# Fitting a nanobody to a β-sheet surface on peptide deformylase

A protein surface made mostly of β-strands poses an awkward chemical problem. A binder has to cover nonpolar side chains without stranding the charges and backbone groups beside them, since any polar group that loses its water needs a new partner. The site here, on peptide deformylase from Branchiostoma, mixed lysines and threonines with proline, valine and aromatic residues, and the binder was a 125-residue nanobody.

All the structures and binding effects below came from computation, and none should be taken as a laboratory result.

Target sequence: MASTMIRTSASLRTLNLTRVFCTTACARAPTMWSITKNQASVTFTWLFGKLGRFSVMRRPSKPPHDFVVPVGNPILRGQALAVDNRNIKSKETQEVLDQLVKVMRKKGAVGLSAPQVGVGLQIIAVECTRKQLDLVPQEIRKIREMQEFPLKIFINPKLKVTDYSTVVFPEGCESLPGYQANVPRYYGVTITGLDREGKPVAWQVTGWPARILQHEVEHLRGDLYIDIMDSRTFIDSSWERKNF

Starting nanobody: DVQLVESGGGSVQAGGSLRLSCAASGKTSKILMFGWFRQAPGKEREGVAAGFSDVDLEYYADSVKGRFTVSLDNAENTVYLQMNSLKPEDTALYYCAAFKVPGYITFDNPNSVYWGQGTQVTVSS

Folding the sequences together gives this model.
């Protein structure tokens, strides 16, 4: 009786007539430069990584984590709890906010949600810097309506669709690194919530910022882009490097 | 575009209550957020309370939390501020504000804001 959800989401994978590169989704796409950098730093990681891994093994990392929780961790499928307005300015909440922003920036991501740092609270951060935009060819930026915007925090966000026109562009997620797929999103949304000072904020946007907000708010409901992606376009952006 | 008319101000003894009303008229469909501000003599205008037109989310300044309640009647385009346990420091001219789209709206950035003329609240000790 309650089994239709499990079977209807099975994807019919059509291998890929059109490769879709996620140049600016939630994270920067991996590049040849990134692979070389990772290989060059393995030796240094060996010296300090053993100390770090030893510390993790003895005392598990406490949220808010300094890393992004990967897909498969149950927290990404949970319903995030609202932040009590009285606690927004508390030291504990402000530490979550600081860590969320720090991790988002370390990953070069344009958005991150509190569940992705192990905290089951309704908090998202979004930011798109000029440096991030400069990594994307100008024609792609224009087509996807990518724009710079300063850091924005939304606590207890509510998202309302204002333009139901559907646009399809590639997305990635820091919780599923290296992968991307085409994802349909509504063109226009309004988001409301509280800022980090507990004051009301609202933002009405279309295009690229609207896509980012829909992606991050989904994390607060336990939804992932892989739930609605065109599964035939799902690809590991680094597959060619791995198959050498 | 949008006109805001406050009412319900007056004089009251400390510990008393008042209920302010703010009726909005005109092009109200573009109003996303409503707020109450106050300005005491010789002081800067400060935010008191706010609510959103289409979500059940409320903001209160620390000085009024637990004593004031904001509410919105979307059908009447009317914002209310119920003020309980009033103190002499609550004495001020109270303004209703309406914040329109588009753009990024914060309580500290008054761009895209419609103001009422204000209603006086006086709390005697």
């Amino acid at each position: 009786m309650a089994s239709t959800m499990i079977r209807t989401s099975a994807s019919l994978r059509t291998l890929n007539l059109t490769r879709v590169f996620c140049t600016t989704a939630c994270a920067r796409a991996p590049t040849m430069w990134s692979i070389t950098k990772n290989q060059a730093s393995v030796t240094f990681t060996w010296l300090f990584g053993k100390l770090g891994r030893f510390s993790v093994m003895r005392r598990p990392s406490k949220p808010p984590h300094d890393f992004v929780v990967p897909v498969g961790n149950p927290i990404l499928r949970g319903q995030a709890l609202a932040v009590d307005n009285r606690n927004i300015k508390s030291k504990e909440t402000q530490e979550v906010l600081d860590q969320l922003v720090k991790v988002m920036r370390k990953k070069g991501a344009v958005g991150l949600s509190a569940p992705q740092v192990g905290v089951g609270l309704q908090i998202i951060a979004v930011e798109c810097t000029r440096k991030q935009l400069d990594l994307v060819p100008q024609e792609i930026r224009k087509i996807r309506e990518m724009q710079e915007f300063p850091l924005k925090i939304f606590i207890n966000p509510k998202l309302k669709v204002t333009d139901y026109s559907t646009v399809v562009f590639p997305e990635g997620c820091e919780s599923l690194p290296g992968y991307q797929a085409n994802v349909p999103r509504y063109y226009g949304v309004t988001i409301t919530g509280l800022d980090r000072e507990g004051k009301p904020v609202a933002w009405q946007v279309t295009g690229w910022p609207a896509r980012i907000l829909q992606h991050e708010v989904e994390h607060l409901r336990g939804d992932l882009y892989i739930d609605i992606m065109d599964s035939r376009t799902f690809i590991d952006s680094s597959w060619e490097r791995k198959n050498f | 575009d949008v006109q805001l008319v406050e009412s319900g101000g007056g004089s009251v003894q400390a510990g008393g209550s008042l209920r302010l009303s703010c009726a909005a008229s005109g092009k109200t469909s573009k109003i996303l957020m409503f707020g109450w501000f106050r300005q005491a003599p010789g002081k800067e205008r400060e935010g008191v309370a706010a609510g959103f037109s289409d979500v059940d989310l409320e903001y209160y300044a620390d000085s009024v939390k637990g004593r004031f309640t904001v509410s919105l009647d979307n059908a009447e385009n009317t914002v209310y501020l119920q003020m309980n346990s009033l103190k002499p420091e609550d004495t001020a001219l109270y303004y209703c504000a309406a914040f329109k789209v588009p753009g990024y709206i914060t309580f500290d950035n008054p761009n895209s804001v419609y103001w009422g003329q204000g209603t006086q609240v006086t709390v005697s000790s």

Numbering runs sequentially along each chain and follows no antibody scheme. Each round mutated the working design, meaning the best one so far, and was compared with it.

## CDR3 along the target strand

Round 1 tried I105→Q in the binder's CDR3. The isoleucine lay against the target's A202, and the two residues were also hydrogen-bonded backbone to backbone. With I105→Q, predicted affinity fell. The variant could not be placed reliably on the target, so there were no new contacts to read. Glutamine is polar, flexible and unbranched at the β-carbon, and may have supported a strand-like pairing less well. I105 stayed.

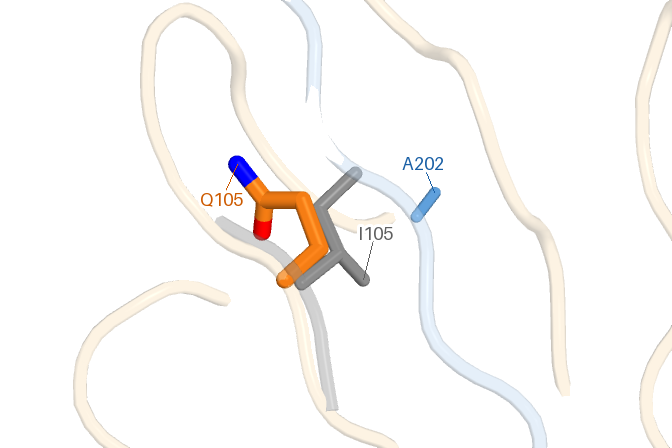
I105→Q beside the target's A202, with the old side chain in gray, the new one in orange and the target in blue. Only one of the repeated predictions is pictured each time, with dashes for its possible hydrogen bonds; the text counts only contacts that most of the models share.

Round 2 replaced the same isoleucine, still paired with the target's A202, by way of I105→Y. The prediction flagged a loss of affinity, and again no dependable complex emerged. Tyrosine offers plenty of nonpolar surface, so greasiness alone was apparently not enough, and its ring may have been too bulky here. The mutation was dropped.

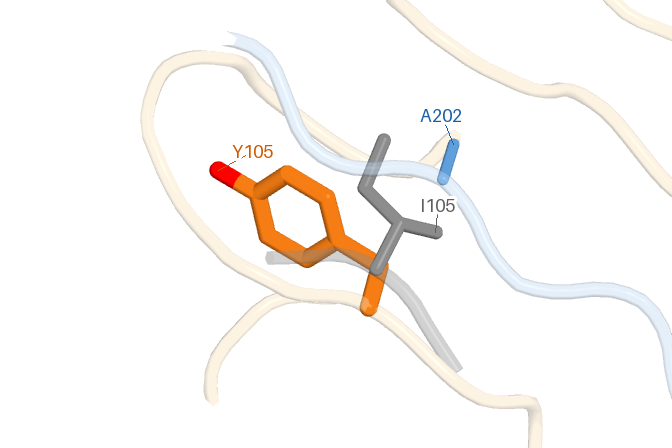
I105→Y next to the target's A202.

Round 3 combined Y104→W and F107→Y. The binder's Y104 rested among the target's K152, F154, V201 and W203, while F107 covered K199 and P200. In predicted binding, the variant underperformed the working design, and its position on the target was uncertain. The larger indole could have crowded its neighbors, or the added hydroxyl at 107 could have lacked a partner. The pair did not separate these possibilities, and neither mutation was kept.

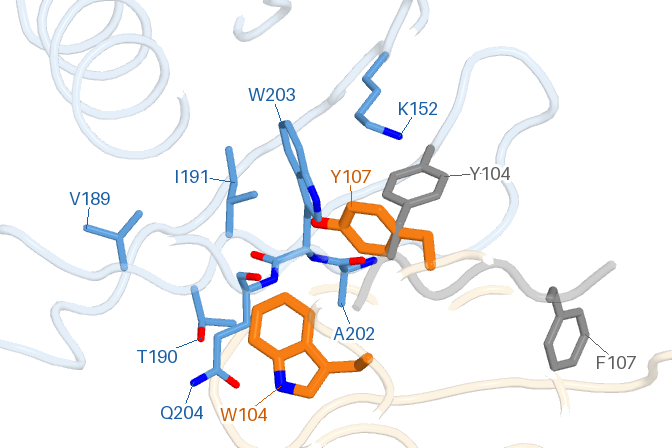
The Y104→W, F107→Y variant overlaid on the earlier pose, with target residues including K152, A202, W203 and Q204.

Round 4 changed only the tyrosine that touched the target's K152, F154, V201 and W203, using Y104→I. As for its effect, it was predicted to hurt binding, and it gave no trustworthy binding geometry. A flat ring can lie against both aromatic neighbors and a lysine's carbon chain, which isoleucine would probably do less well. With tryptophan also part of a weaker variant, tyrosine's particular size and shape seemed to suit the spot, and it remained.

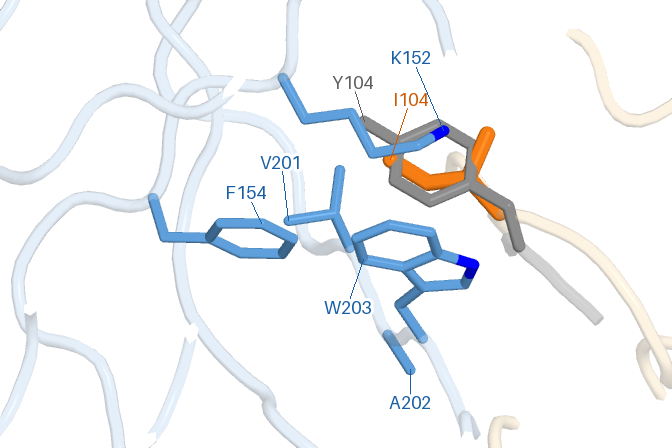
Y104→I among the target's K152, F154, V201, A202 and W203.

## CDR2 and CDR3 across the sheet

Round 5 paired V55→N in CDR2 with I105→V. V55 leaned on the target's K158, and I105 still had its side-chain contact and backbone bond with A202. With these two mutations, predicted affinity rose sharply. N55 stayed against K158 and added a hydrogen bond to the target's T192, while V105 kept the backbone bond but lost the close side-chain contact. The amide's new partner was a plausible source of the gain, and valine preserved the β-branching that favors strands. Neither was tested alone, so the credit stayed shared, and both entered the working design.

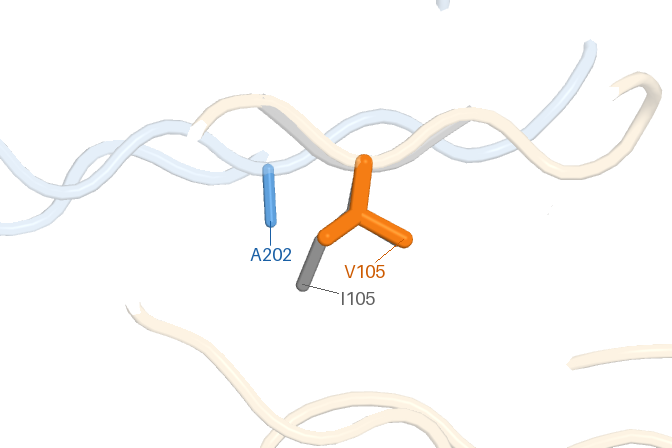
I105→V beside the target's A202.

Round 6 made G103→Y, at a glycine whose backbone was hydrogen-bonded to the backbone of the target's Q204. The flag on this one was a large predicted loss of affinity. Y103 merely grazed A202, W203 and Q204, and the backbone bond was gone. Glycine probably allowed a close approach or a loop conformation that a residue with a side chain could not match, so it was retained.

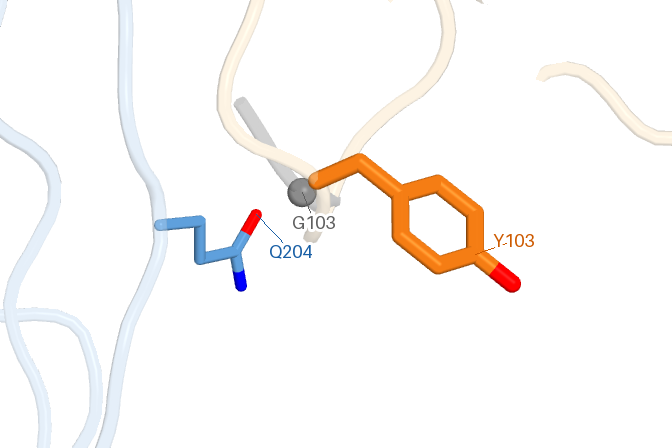
G103→Y near the target's Q204.

Round 7 brought F52→L and D108→A. F52 sat over the target's T192, P200 and V201, and D108 formed a salt bridge with K199. The variant outperformed the working design in predicted binding. L52 touched T192, G193 and P200, whereas A108 only brushed D195 and K199. The binder's L57 picked up contact with the target's L194 and V105 with A202, while Y59 lost touch with G198.

A smaller residue at 52 may have let the surfaces settle together. Exposed salt bridges often contribute little, and the aspartate may also have been uncomfortably near the target's D195. Both mutations were carried forward, with their separate effects unknown.

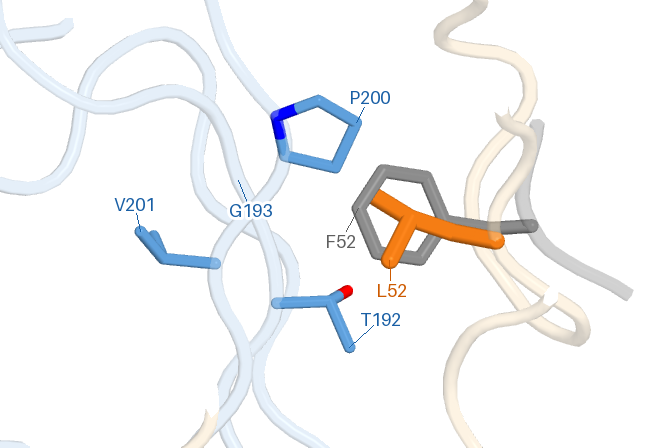
F52→L with the target's T192, G193, P200 and V201.

Round 8 introduced V101→L, where the valine made only glancing contact with the target's Q204. This small change is worth talking about, because it was predicted to help binding a great deal. L101 itself still hardly reached Q204. Elsewhere, the binder's L32 moved from the target's T190 and A202 to T192, M33 gained V201, and Y104 lost F154. These contacts did not explain the size of the gain, though leucine may have changed how the loops sat against each other. L101 joined the working design.

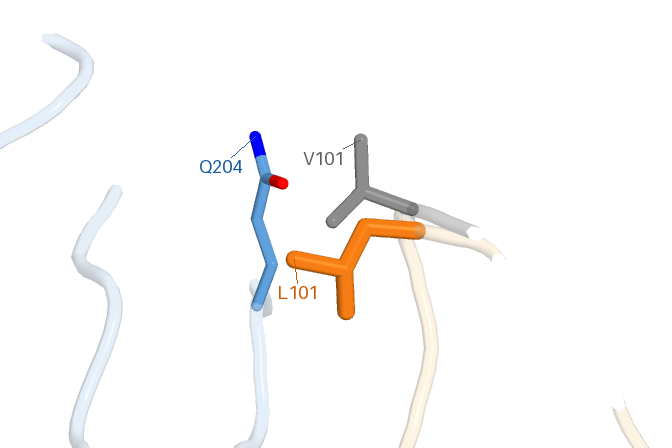
V101→L near the target's Q204.

## Around the target's P200 to Q204

Round 9 tested A50→L, at a CDR2 alanine whose methyl group met the target's P200. With A50→L, predicted affinity dropped steeply, and no convincing complex was found. The binder's M33, L52 and F107 also gathered around that proline, so there was probably little room for a leucine. Alanine stayed.

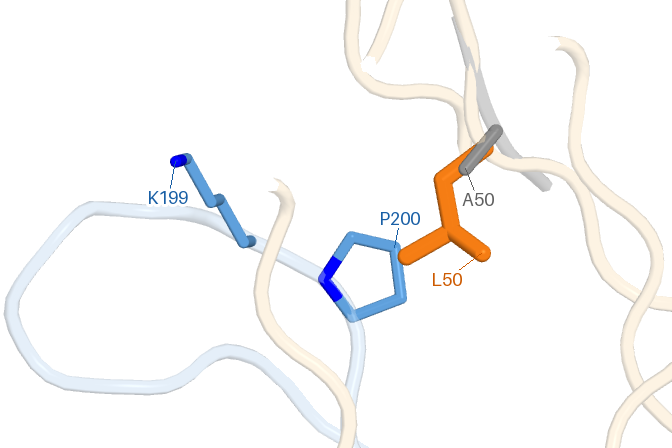
A50→L overlaid on the earlier pose, with the target's K199 and P200.

Round 10 returned to CDR3 with V105→L. The valine had both a backbone bond and a side-chain contact with the target's A202. The prediction flagged a severe loss of affinity, with no reliable placement of the binder. Leucine has the same atoms as the original isoleucine but branches one carbon farther out. Since glutamine and tyrosine also lack β-branching, the simplest inference was that this position favored a compact, β-branched side chain. V105 was kept.

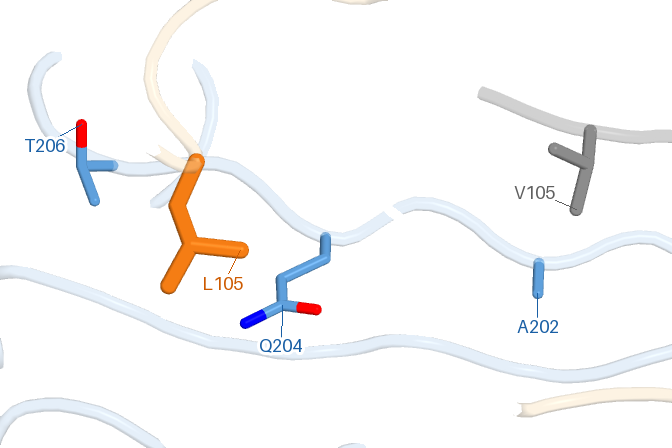
V105→L overlaid on the earlier pose, with the target's A202, Q204 and T206.

Round 11 combined A50→S and D54→S. A50 touched the target's P200, while D54 had a salt bridge to K160 and a backbone hydrogen bond with K158. Predicted binding fell far short of the working design's, and the modelled arrangement was too uncertain to interpret. Serine at 50 would put a hydroxyl in a snug nonpolar spot, and serine at 54 would remove the charge facing K160. Either or both could have been responsible, and both were discarded.

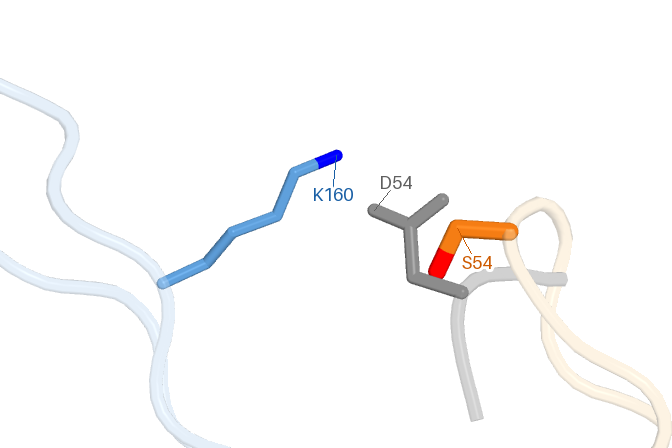
D54→S overlaid on the earlier pose, with the target's K160.

Round 12 made P102→D and G103→A. The proline lay against the target's Q204, and the glycine supplied the backbone bond to that same residue. Taking the pair together, the prediction was that it hurt binding badly, and no credible bound structure came out. Proline restricts the backbone while glycine permits unusual angles, so replacing both may have reshaped the loop. That agreed with round 6, although it did not show that alanine alone was harmful. Both original residues stayed.

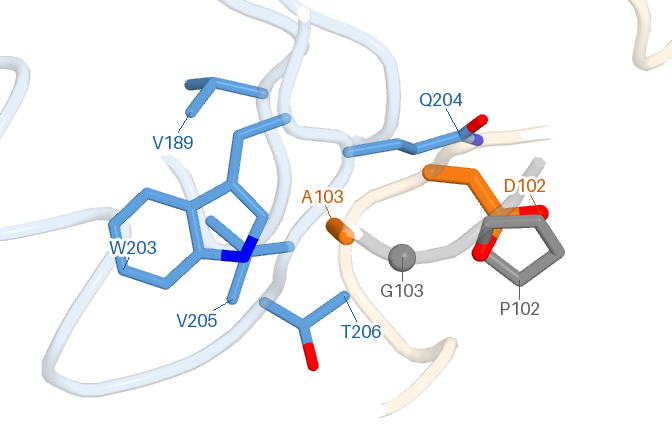
P102→D and G103→A overlaid on the earlier pose, with target residues including W203, Q204 and V205.

## Flanking positions in the three loops

Round 13 tried T106→S, removing a methyl group from a threonine that rested on the target's V201. With T106→S, predicted affinity rose. S106 had only light contact with D195, P200 and V201, but the binder's Y104 gained contact with V201. Trimming the threonine may have let the tyrosine settle more closely while preserving a hydroxyl at 106. The serine was carried forward.

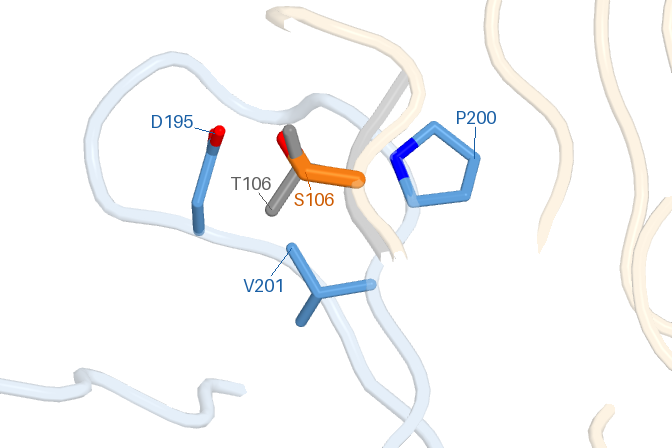
T106→S with the target's D195, P200 and V201.

Round 14 paired L32→I in CDR1 with L52→G. L32 touched the target's T192, and L52 spanned T192, G193 and P200. The flag here was a predicted loss of affinity. I32 met A202 instead, and G52 made no lasting contact. The binder's D56 reached the target's K158 and L57 reached T192, but M33 lost V201, A50 lost P200 and N55 lost its packing against K158. Removing the side chain at 52 probably left a gap that the rearrangement could not make up for, though I32 may have contributed. Neither was adopted.

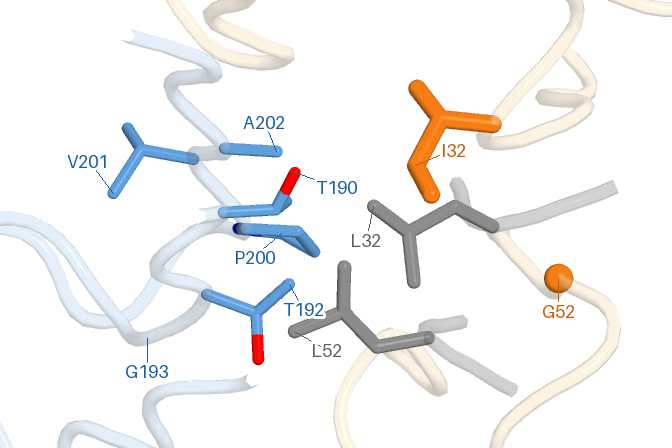
L32→I and L52→G with the target's T190, T192, G193, P200, V201 and A202.

Round 15 reversed a charge with E58→K, at a CDR2 glutamate that only skimmed the target's N85. The variant's predicted binding roughly paralleled the working design's. K58 was just as loosely associated with N85, suggesting that this side chain faced mostly solvent, where its charge mattered little. E58 was left in place.

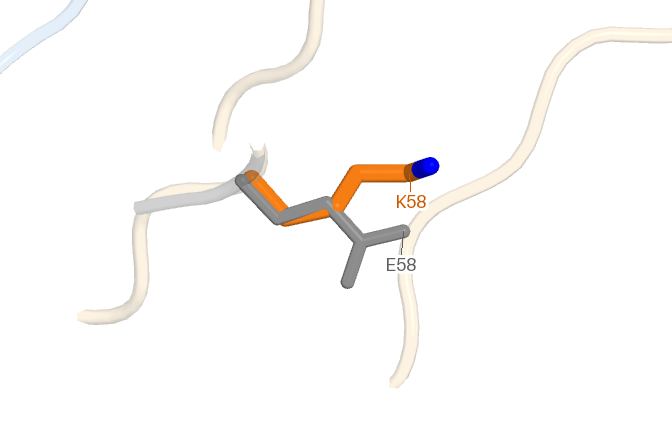
E58→K, with no target residue close enough to be drawn.

## The whole interface

The best design was the one from round 13, carrying F52→L, V55→N, V101→L, I105→V, T106→S and D108→A. It was predicted to bind far better than the starting nanobody, and its interface was modelled with confidence. In that model, L101 lay against the target's Q204, and Y104 touched F154 again.

Final nanobody: DVQLVESGGGSVQAGGSLRLSCAASGKTSKILMFGWFRQAPGKEREGVAAGLSDNDLEYYADSVKGRFTVSLDNAENTVYLQMNSLKPEDTALYYCAAFKLPGYVSFANPNSVYWGQGTQVTVSS

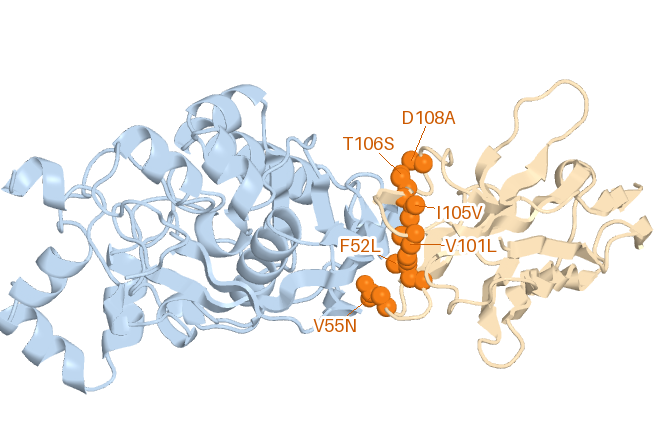
The final complex, with the target in pale blue, the binder in pale orange and the side chains that differ from the start as orange spheres.

The predictions favored a CDR3 that paired its backbone with the target's P200, A202 and Q204, through binder positions 107, 105 and 103. Within that loop they favored leucine at 101, the proline and glycine at 102 and 103, a β-branched residue at 105 and serine over threonine at 106. Tyrosine at 104 suited the patch formed by the target's K152, F154, V201 and W203.

Around the target's P200, the preferred design had nonpolar residues of graded size: alanine at 50, leucine at 52, and M33 and F107 alongside. Toward the polar edge, it had N55 hydrogen-bonding to the target's T192 and N156, and D54 beside K158 and K160. The salt bridge from 108 to the target's K199 appeared dispensable, and the charge at 58 made little difference.

The predictions argued against bulk at 50 or 103, an aliphatic replacement at 104, and losing the β-branch at 105. Less firmly, because those mutations came in pairs, they also argued against stripping the side chain from 52 or the charge from 54.